# Antibody Fv design against pseudoazurin

The target is pseudoazurin from Gammaproteobacteria: MKKLAYTLLFTFFTLSTLAEEHVVKMLNAGKEGMMVFEPAVLSIKKGDTVKFVATDVSHNSSSVEGMIPEGADPWVGALSQDIEVTLTKEGVYVYQCTPHNMMAMVGVIKVESSSNLTQVKQRAESYKKTFLMNQERLDNYLSTI

The starting Fv, numbered sequentially along its heavy (H:) and light (L:) chains, is: VH: DVQLQESGPGLVKPSQSLSLTCTVTGYSISSDGVLNWIRQFPGNKLEWMGYIKSSGSTNYNPSLKSRISITRDTSKNQFFLQLNSVTTEDTATYYCAIKIDFGMYWGQGTLVTVSA VL: DIVLTQSPTIMSVSPGEKVTLTCSASSSVDVFFLYWYQQKPGSSPKVWIYSASKLESGVPARFSGSGSGTSYSLTISSMEAEDAASYFCLQISLDSWTFGGGTKLELK

The two are predicted to dock like this:
Amino acid sequence: MKKLAYTLLFTFFTLSTLAEEHVVKMLNAGKEGMMVFEPAVLSIKKGDTVKFVATDVSHNSSSVEGMIPEGADPWVGALSQDIEVTLTKEGVYVYQCTPHNMMAMVGVIKVESSSNLTQVKQRAESYKKTFLMNQERLDNYLSTI
Amino acid sequence: DVQLQESGPGLVKPSQSLSLTCTVTGYSISSDGVLNWIRQFPGNKLEWMGYIKSSGSTNYNPSLKSRISITRDTSKNQFFLQLNSVTTEDTATYYCAIKIDFGMYWGQGTLVTVSA
Amino acid sequence: DIVLTQSPTIMSVSPGEKVTLTCSASSSVDVFFLYWYQQKPGSSPKVWIYSASKLESGVPARFSGSGSGTSYSLTISSMEAEDAASYFCLQISLDSWTFGGGTKLELK
């Protein structure tokens, strides 16, 4: 009869990586010239969110076919609207403003690693043939990662 | 100060080839500019003939595609037009032009008359 | 190919009158690559308006441009003698560059 009970409080420490939101502005003019995403080159962790903000109208953000990691989900933003994308696949992602592709309105996101960078650079050789302005812009961005 | 000057024969016989040179000063044609040939017919109609980009990639007006060639020599800072099998309907003022950003720089033009 | 239609071919306007020149495209064009050129006799064409609505450096403020899709216009709020010239629209795409047929603007 009568036992002293000790209540042990277990504190659960969960180790979680805090997902971060990164803002990329869609601009008529910025540091890299006309028709730019700012920042144009972004490095993030897996599970982070990138918010593309329509700071200026008539822009969108859409991933470029064949220039994202294998198995990654593509995205297609609507004109003049913000879009958020959560990136869970490691690698290099190239994206564009669809109506301003001839002006090389493009950006680069690296999620943790650049394991697909050689493939992205190879495809960039044919992709940049669609540019009339800023024809070296994408190569310059890719050289920084 | 970007300057363009067209040069070449002012008279060409039907069925021959028209060859023009654009000499560029104040701008390197190996840069990001788009190098164009444009012509203006009697009666003032303008026609884009084609371009060559810094990569060497070309694009031509479909109406001329079978007989036009645009080339360049970056060491001389020149680019060229060749138009084969000309007829009297190719009589026009020929301009070279460079698109840099949203701007366009034109030569003063050279009249080419196609006549027997 | 995109066809640009400018009408009328000739327009006569009195000093001080408002002028509207039109450019119609057979299909939608890139507004940022829609140009207006001014040309006076004996001179090469000059860029007057770029990106449909942006004035080239040195162009008088009485000029404006507007439009989107298939319909574009150049407006002069008050006609002056120096504005008498031919005006051409141009669309730029990767595959083709197309000029309109032009409108000759004359002072009445």

Every structure and effect reported here is a computed prediction, not a measurement.

## 1. Leucine in place of H:Phe102

H:Phe102, in CDR-H3, packs against the target's Met34 and Met133 (target residues carry no prefix). The predicted affinity of the leucine mutant comes out about even with the starting design, which remains the running best. Leucine keeps Met34 and trades Met133 for Met103. These flexible methionines seem to accept either an aliphatic or an aromatic partner.

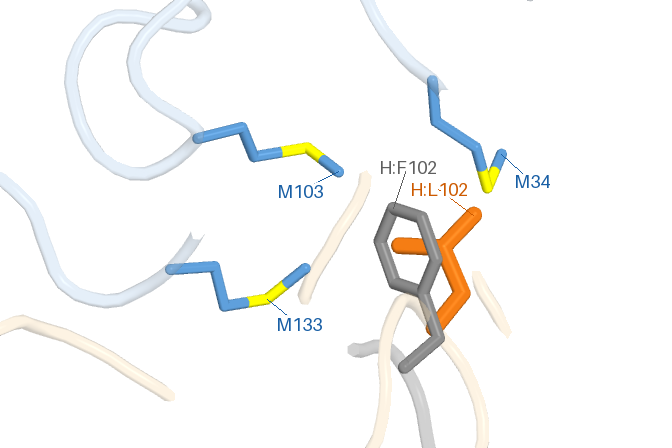
Leucine in place of H:Phe102 near Met34, Met103 and Met133, with the old side chain gray, the new one orange and target residues blue. In every panel, a dashed line is a polar contact in that particular model; the text counts only contacts that most of the models share.

## 2. Isoleucine in place of H:Tyr51, valine in place of L:Ser93

H:Tyr51, in CDR-H2, rests against Leu132, while L:Ser93, in CDR-L3, grazes Met102 and Leu132. The mutant complex is likely far looser than that of the running best, and the model finds no reliable pose. Losing the ring beside Leu132 or crowding L:93 with a branched side chain could each be responsible.

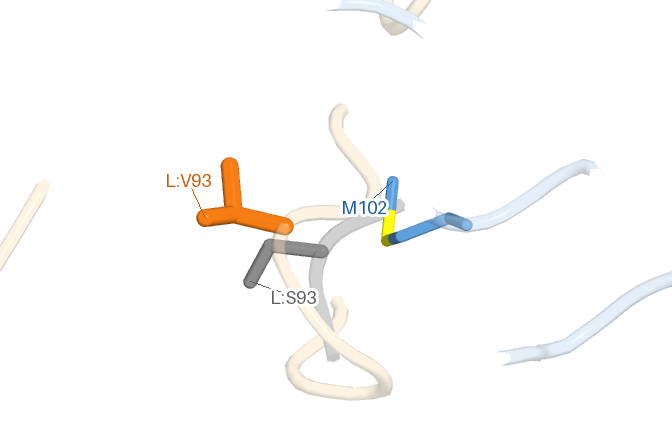
Valine in place of L:Ser93 near Met102, with the mutant laid onto the earlier pose.

## 3. Asparagine in place of L:Phe32

L:Phe32, in CDR-L1, lies against Met35, His100 and Met103. The mutant shows essentially unchanged predicted binding and is not kept. Asparagine only brushes Pro99 and His100, while H:Ser55 gains a hydrogen bond to Gln135 amid other heavy-chain adjustments. The ring appears dispensable in this pose, despite its contacts.

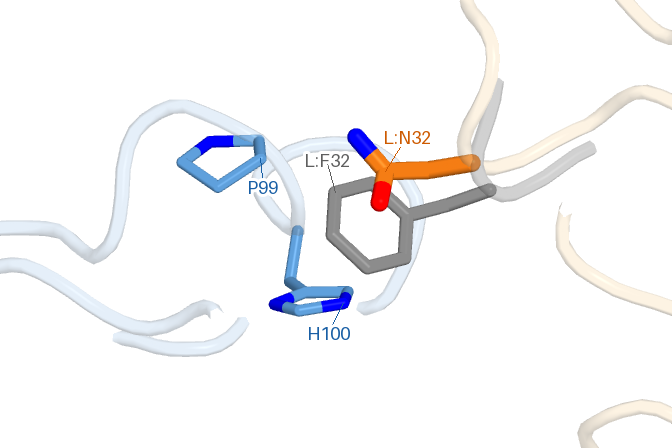
Asparagine in place of L:Phe32 near Pro99 and His100, with the old binder laid onto the new pose.

## 4. Arginine in place of H:Gly33, phenylalanine in place of L:Leu94

H:Gly33, in CDR-H1, has no consistent target contact, whereas L:Leu94, in CDR-L3, packs against Thr130 and Leu132. Together the mutations sharply reduce predicted binding, leaving no trustworthy pose. Both add bulk, so arginine may distort its loop or phenylalanine may overfill the space beside Leu132.

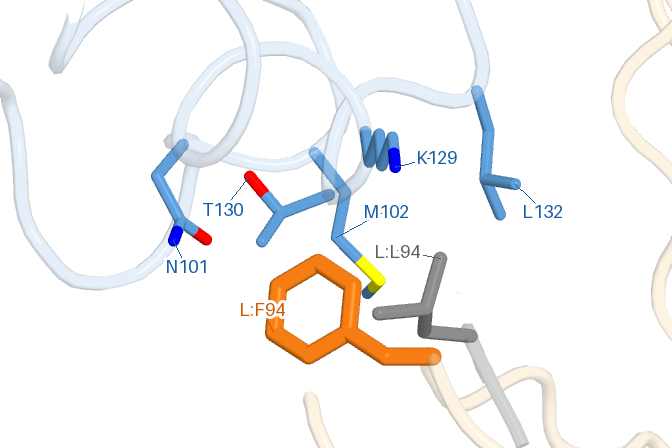
Phenylalanine in place of L:Leu94 near Asn101, Met102, Lys129, Thr130 and Leu132.

## 5. Valine in place of L:Phe33

L:Phe33, in CDR-L1, contacts Met102, Met103 and Met133. The prediction for valine is a large loss in affinity, and no dependable pose emerges. Aromatic rings pair well with methionine sulfur, and valine is probably too short to span this cluster.

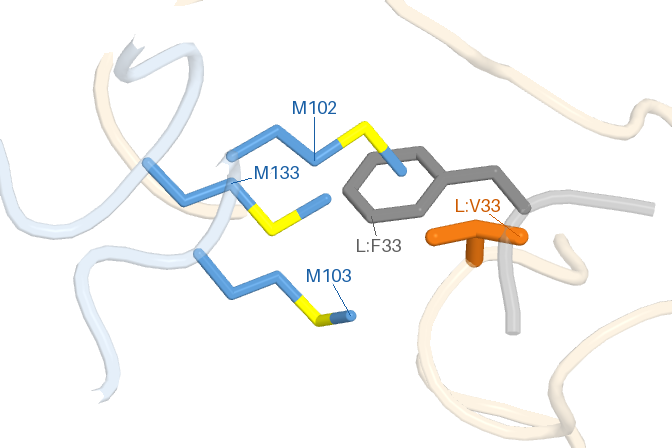
Valine in place of L:Phe33 near Met102, Met103 and Met133.

## 6. Arginine in place of H:Val34

H:Val34, in CDR-H1, sits against Leu132. Set against the running best, the mutant's predicted affinity comes out far behind. The model cannot place the binder with confidence, plausibly because a long, charged side chain does not fit the nonpolar space around Leu132.

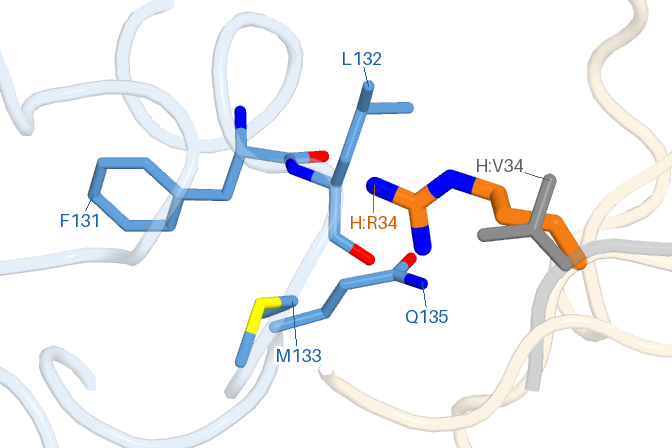
Arginine in place of H:Val34 near Phe131, Leu132, Met133 and Gln135, with the mutant laid onto the earlier pose.

## 7. Glycine in place of L:Ser93

L:Ser93 makes only glancing contact with Met102 and Leu132. The complex with glycine is likely tighter, and this mutant becomes the running best. Glycine itself just brushes Met102, but neighboring L:Ile92 now packs against that residue, and H:Lys53 gains a hydrogen bond to the Lys128 backbone. Removing the side chain may let CDR-L3 settle closer. Mutant 2, with a larger residue here, fits that idea without proving it.

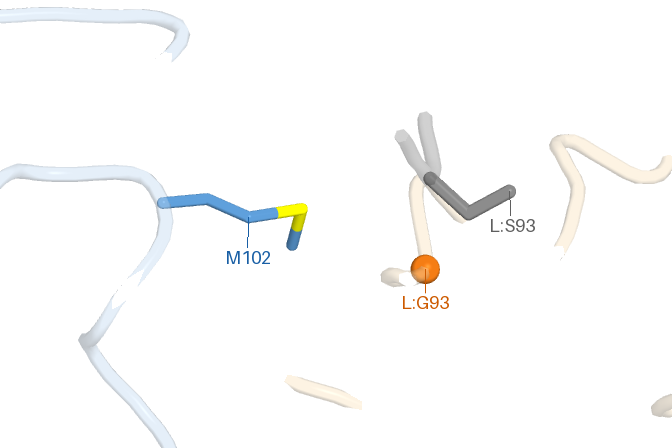
Glycine in place of L:Ser93 near Met102.

## 8. Leucine in place of H:Ile100

H:Ile100, in CDR-H3, has no persistent contact with the target. The leucine mutant shows much poorer predicted binding. Leucine makes no steady contact either, though H:Asp32 rearranges along Asn134 and Gln135 and H:Lys53 loses its bond to Lys128. The contacts do not explain so large a drop, and the cause may lie in how this residue supports the loop.

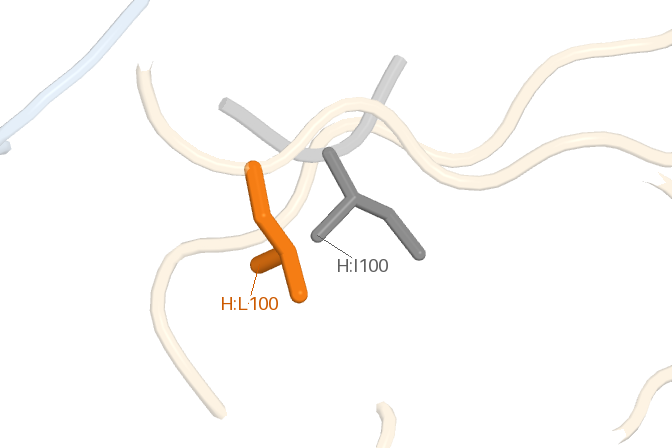
Leucine in place of H:Ile100, with no target residue close enough to draw.

## 9. Asparagine in place of L:Asp30, isoleucine in place of L:Leu94

L:Asp30, in CDR-L1, lightly touches Pro99, His100, Met102 and Met103, and L:Leu94 now lies against Met102 and Thr130. The pair greatly improves predicted binding and is carried forward as the running best.

The pose shifts. L:Asn30 hydrogen-bonds to the Pro99 backbone, L:Ile94 packs against Thr130 and Leu132, and H:Asp32 moves away from the like-charged Glu136. An amide can donate a hydrogen bond to a backbone carbonyl, which charged aspartate cannot, and isoleucine may fit better beside Leu132. Neither mutation is tested alone, so the credit belongs to the pair.

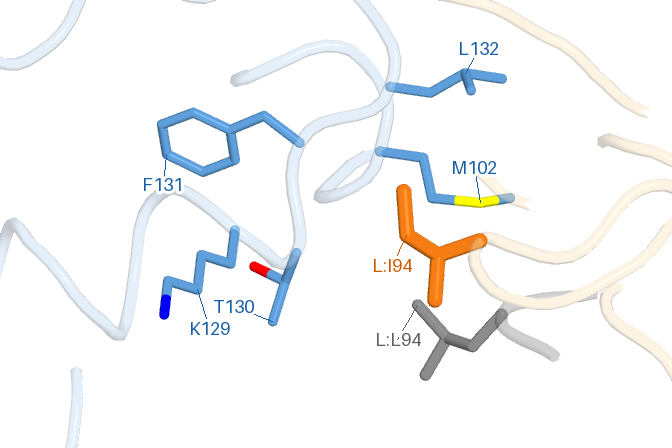
Isoleucine in place of L:Leu94 near Met102, Lys129, Thr130, Phe131 and Leu132, with the old binder laid onto the new pose.

## 10. Asparagine in place of H:Asp32, alanine in place of H:Tyr51

H:Asp32, in CDR-H1, touches Met133 and hydrogen-bonds to the backbone of Asn134 and Gln135, while H:Tyr51 contacts Leu132. The prediction is a large loss in affinity, with no credible pose. Asparagine may accept backbone hydrogen bonds less well than a carboxylate, and alanine probably leaves a gap beside Leu132. Their effects cannot be separated.

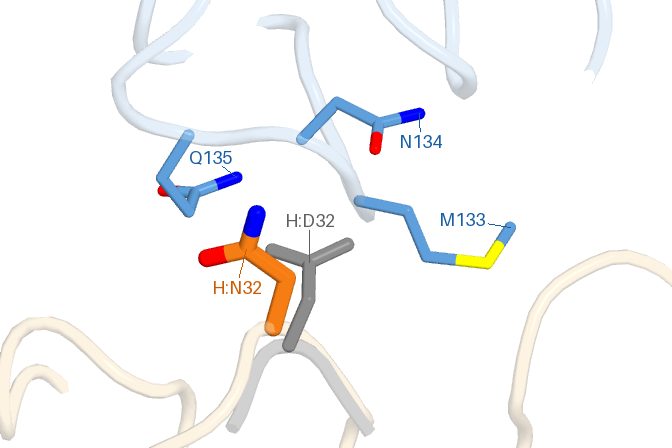
Asparagine in place of H:Asp32 near Met133, Asn134 and Gln135, with the mutant laid onto the earlier pose.

## 11. Tryptophan in place of H:Tyr51, leucine in place of L:Phe32

H:Tyr51 still meets Leu132, and in the shifted pose L:Phe32 covers Ser58, Leu79, Pro99 and His100. The mutant's predicted affinity falls far behind the running best.

Tryptophan still reaches Leu132, but leucine retains only His100. Elsewhere, H:Lys53 leaves Leu132 and H:Asp101 leaves Met34. Tryptophan may be too large, or L:Phe32 may matter more in this pose than it did in mutant 3.

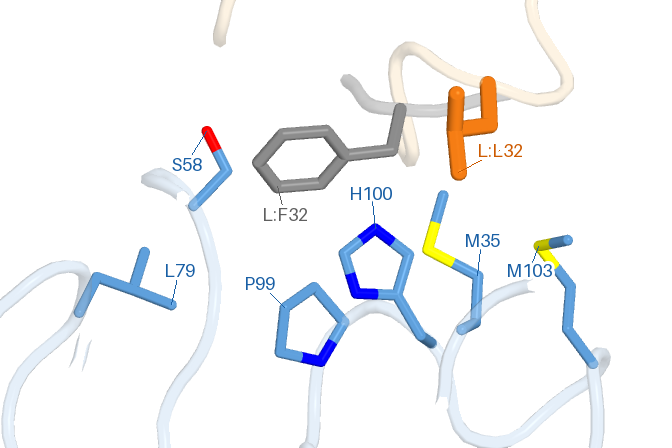
Leucine in place of L:Phe32 near Met35, Ser58, Leu79, Pro99, His100 and Met103.

## 12. Tyrosine in place of H:Lys99

H:Lys99, in CDR-H3, lies against Leu132. The complex with tyrosine is likely tighter, making this mutant the running best. Tyrosine keeps Leu132 and extends to Met133, and H:Asp32 gains packing against Asn134. An uncharged ring probably suits these nonpolar neighbors better than lysine does.

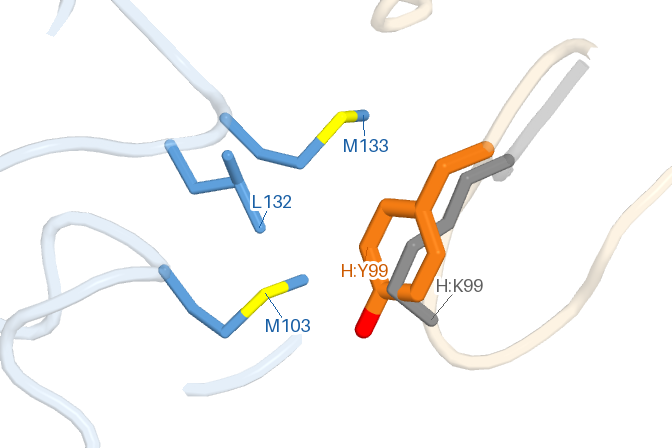
Tyrosine in place of H:Lys99 near Met103, Leu132 and Met133.

## 13. Aspartate in place of L:Phe33

L:Phe33 now packs against Met102 and Met103. The aspartate mutant shows far poorer predicted binding. Aspartate only skims Met102, and a new contact between L:Ile92 and Met102 does not make up the difference. Like valine, it probably lacks the ring's reach, and it also brings a charge to a hydrophobic patch.

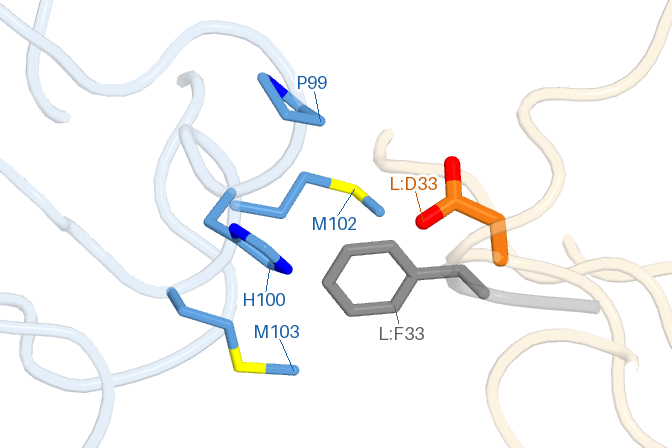
Aspartate in place of L:Phe33 near Pro99, His100, Met102 and Met103.

## 14. Phenylalanine in place of H:Tyr99, valine in place of L:Phe33

H:Tyr99 contacts Leu132 and Met133, and L:Phe33 contacts Met102 and Met103. The two mutations strongly reduce predicted binding. Phenylalanine keeps only Met133, and valine only Met102. Because the same valine is highly damaging alone in mutant 5, it could account for the loss, leaving the value of the tyrosine hydroxyl unresolved.

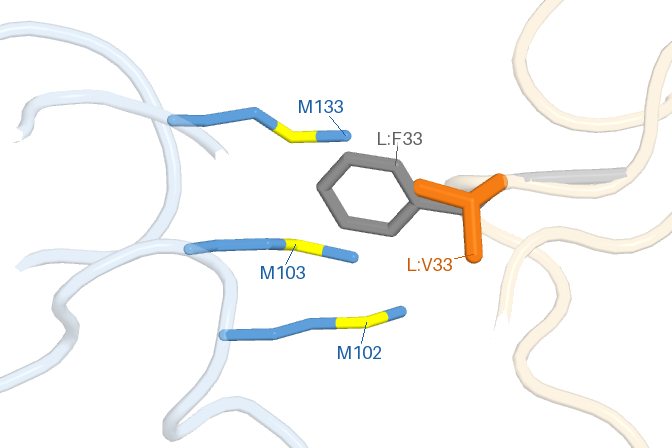
Valine in place of L:Phe33 near Met102, Met103 and Met133, with the old binder laid onto the new pose.

## 15. Valine in place of H:Ile100

H:Ile100 now just grazes Met133. The prediction for valine is no real difference in affinity, so isoleucine stays. Valine makes the same faint contact. It shares isoleucine's beta branch, which the leucine of mutant 8 lacks, suggesting that this shape helps hold CDR-H3 in place.

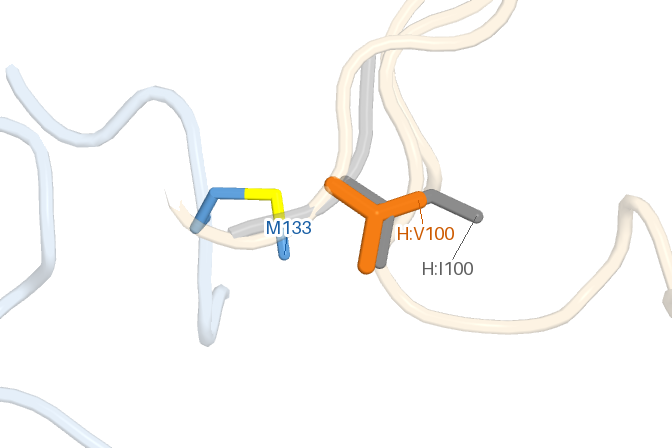
Valine in place of H:Ile100 near Met133.

## The final design and what the target favors

The best design is mutant 12, which carries L:Gly93, L:Asn30, L:Ile94 and H:Tyr99. Its interface is modelled with confidence, and it is predicted to bind far better than the starting Fv.

Its sequence is: VH: DVQLQESGPGLVKPSQSLSLTCTVTGYSISSDGVLNWIRQFPGNKLEWMGYIKSSGSTNYNPSLKSRISITRDTSKNQFFLQLNSVTTEDTATYYCAIYIDFGMYWGQGTLVTVSA VL: DIVLTQSPTIMSVSPGEKVTLTCSASSSVNVFFLYWYQQKPGSSPKVWIYSASKLESGVPARFSGSGSGTSYSLTISSMEAEDAASYFCLQIGIDSWTFGGGTKLELK

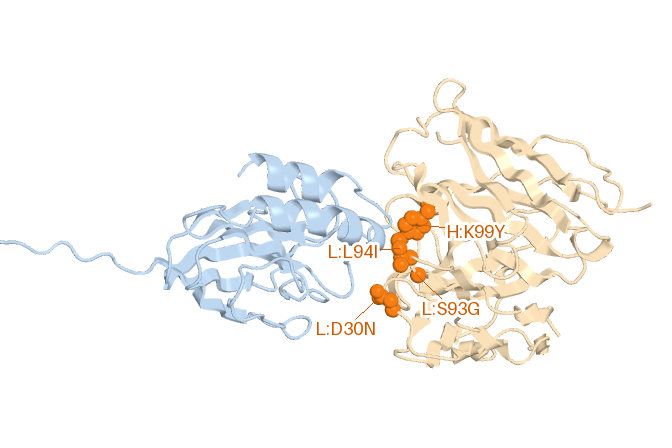
The final complex, with the target pale blue, the binder pale orange and side chains that differ from the start as orange spheres.

The predictions favor a close, largely nonpolar enclosure of the target's Leu132, formed by H:Val34, H:Tyr51, H:Tyr99, L:Ile94 and L:Trp97. Tyrosine does better than lysine at H:99, where it also reaches Met133. Against Met102 and Met103 they favor a large hydrophobic ring at L:33. H:102, facing Met34, is more forgiving and takes phenylalanine or leucine.

Around this core, the modelled polar contacts go mainly to the target's backbone: H:Asp32 to Asn134 and Gln135, H:Lys53 to Lys129 and Phe131, and L:Asn30 to Pro99. Two positions with little direct contact also matter, with glycine favored at L:93 and a beta-branched residue at H:100.

The clearest things to avoid, on these predictions, are a small or charged residue at L:33, arginine at H:34 and leucine at H:100. Replacing H:Tyr51 also looks risky, although every mutant that does so carries a second mutation.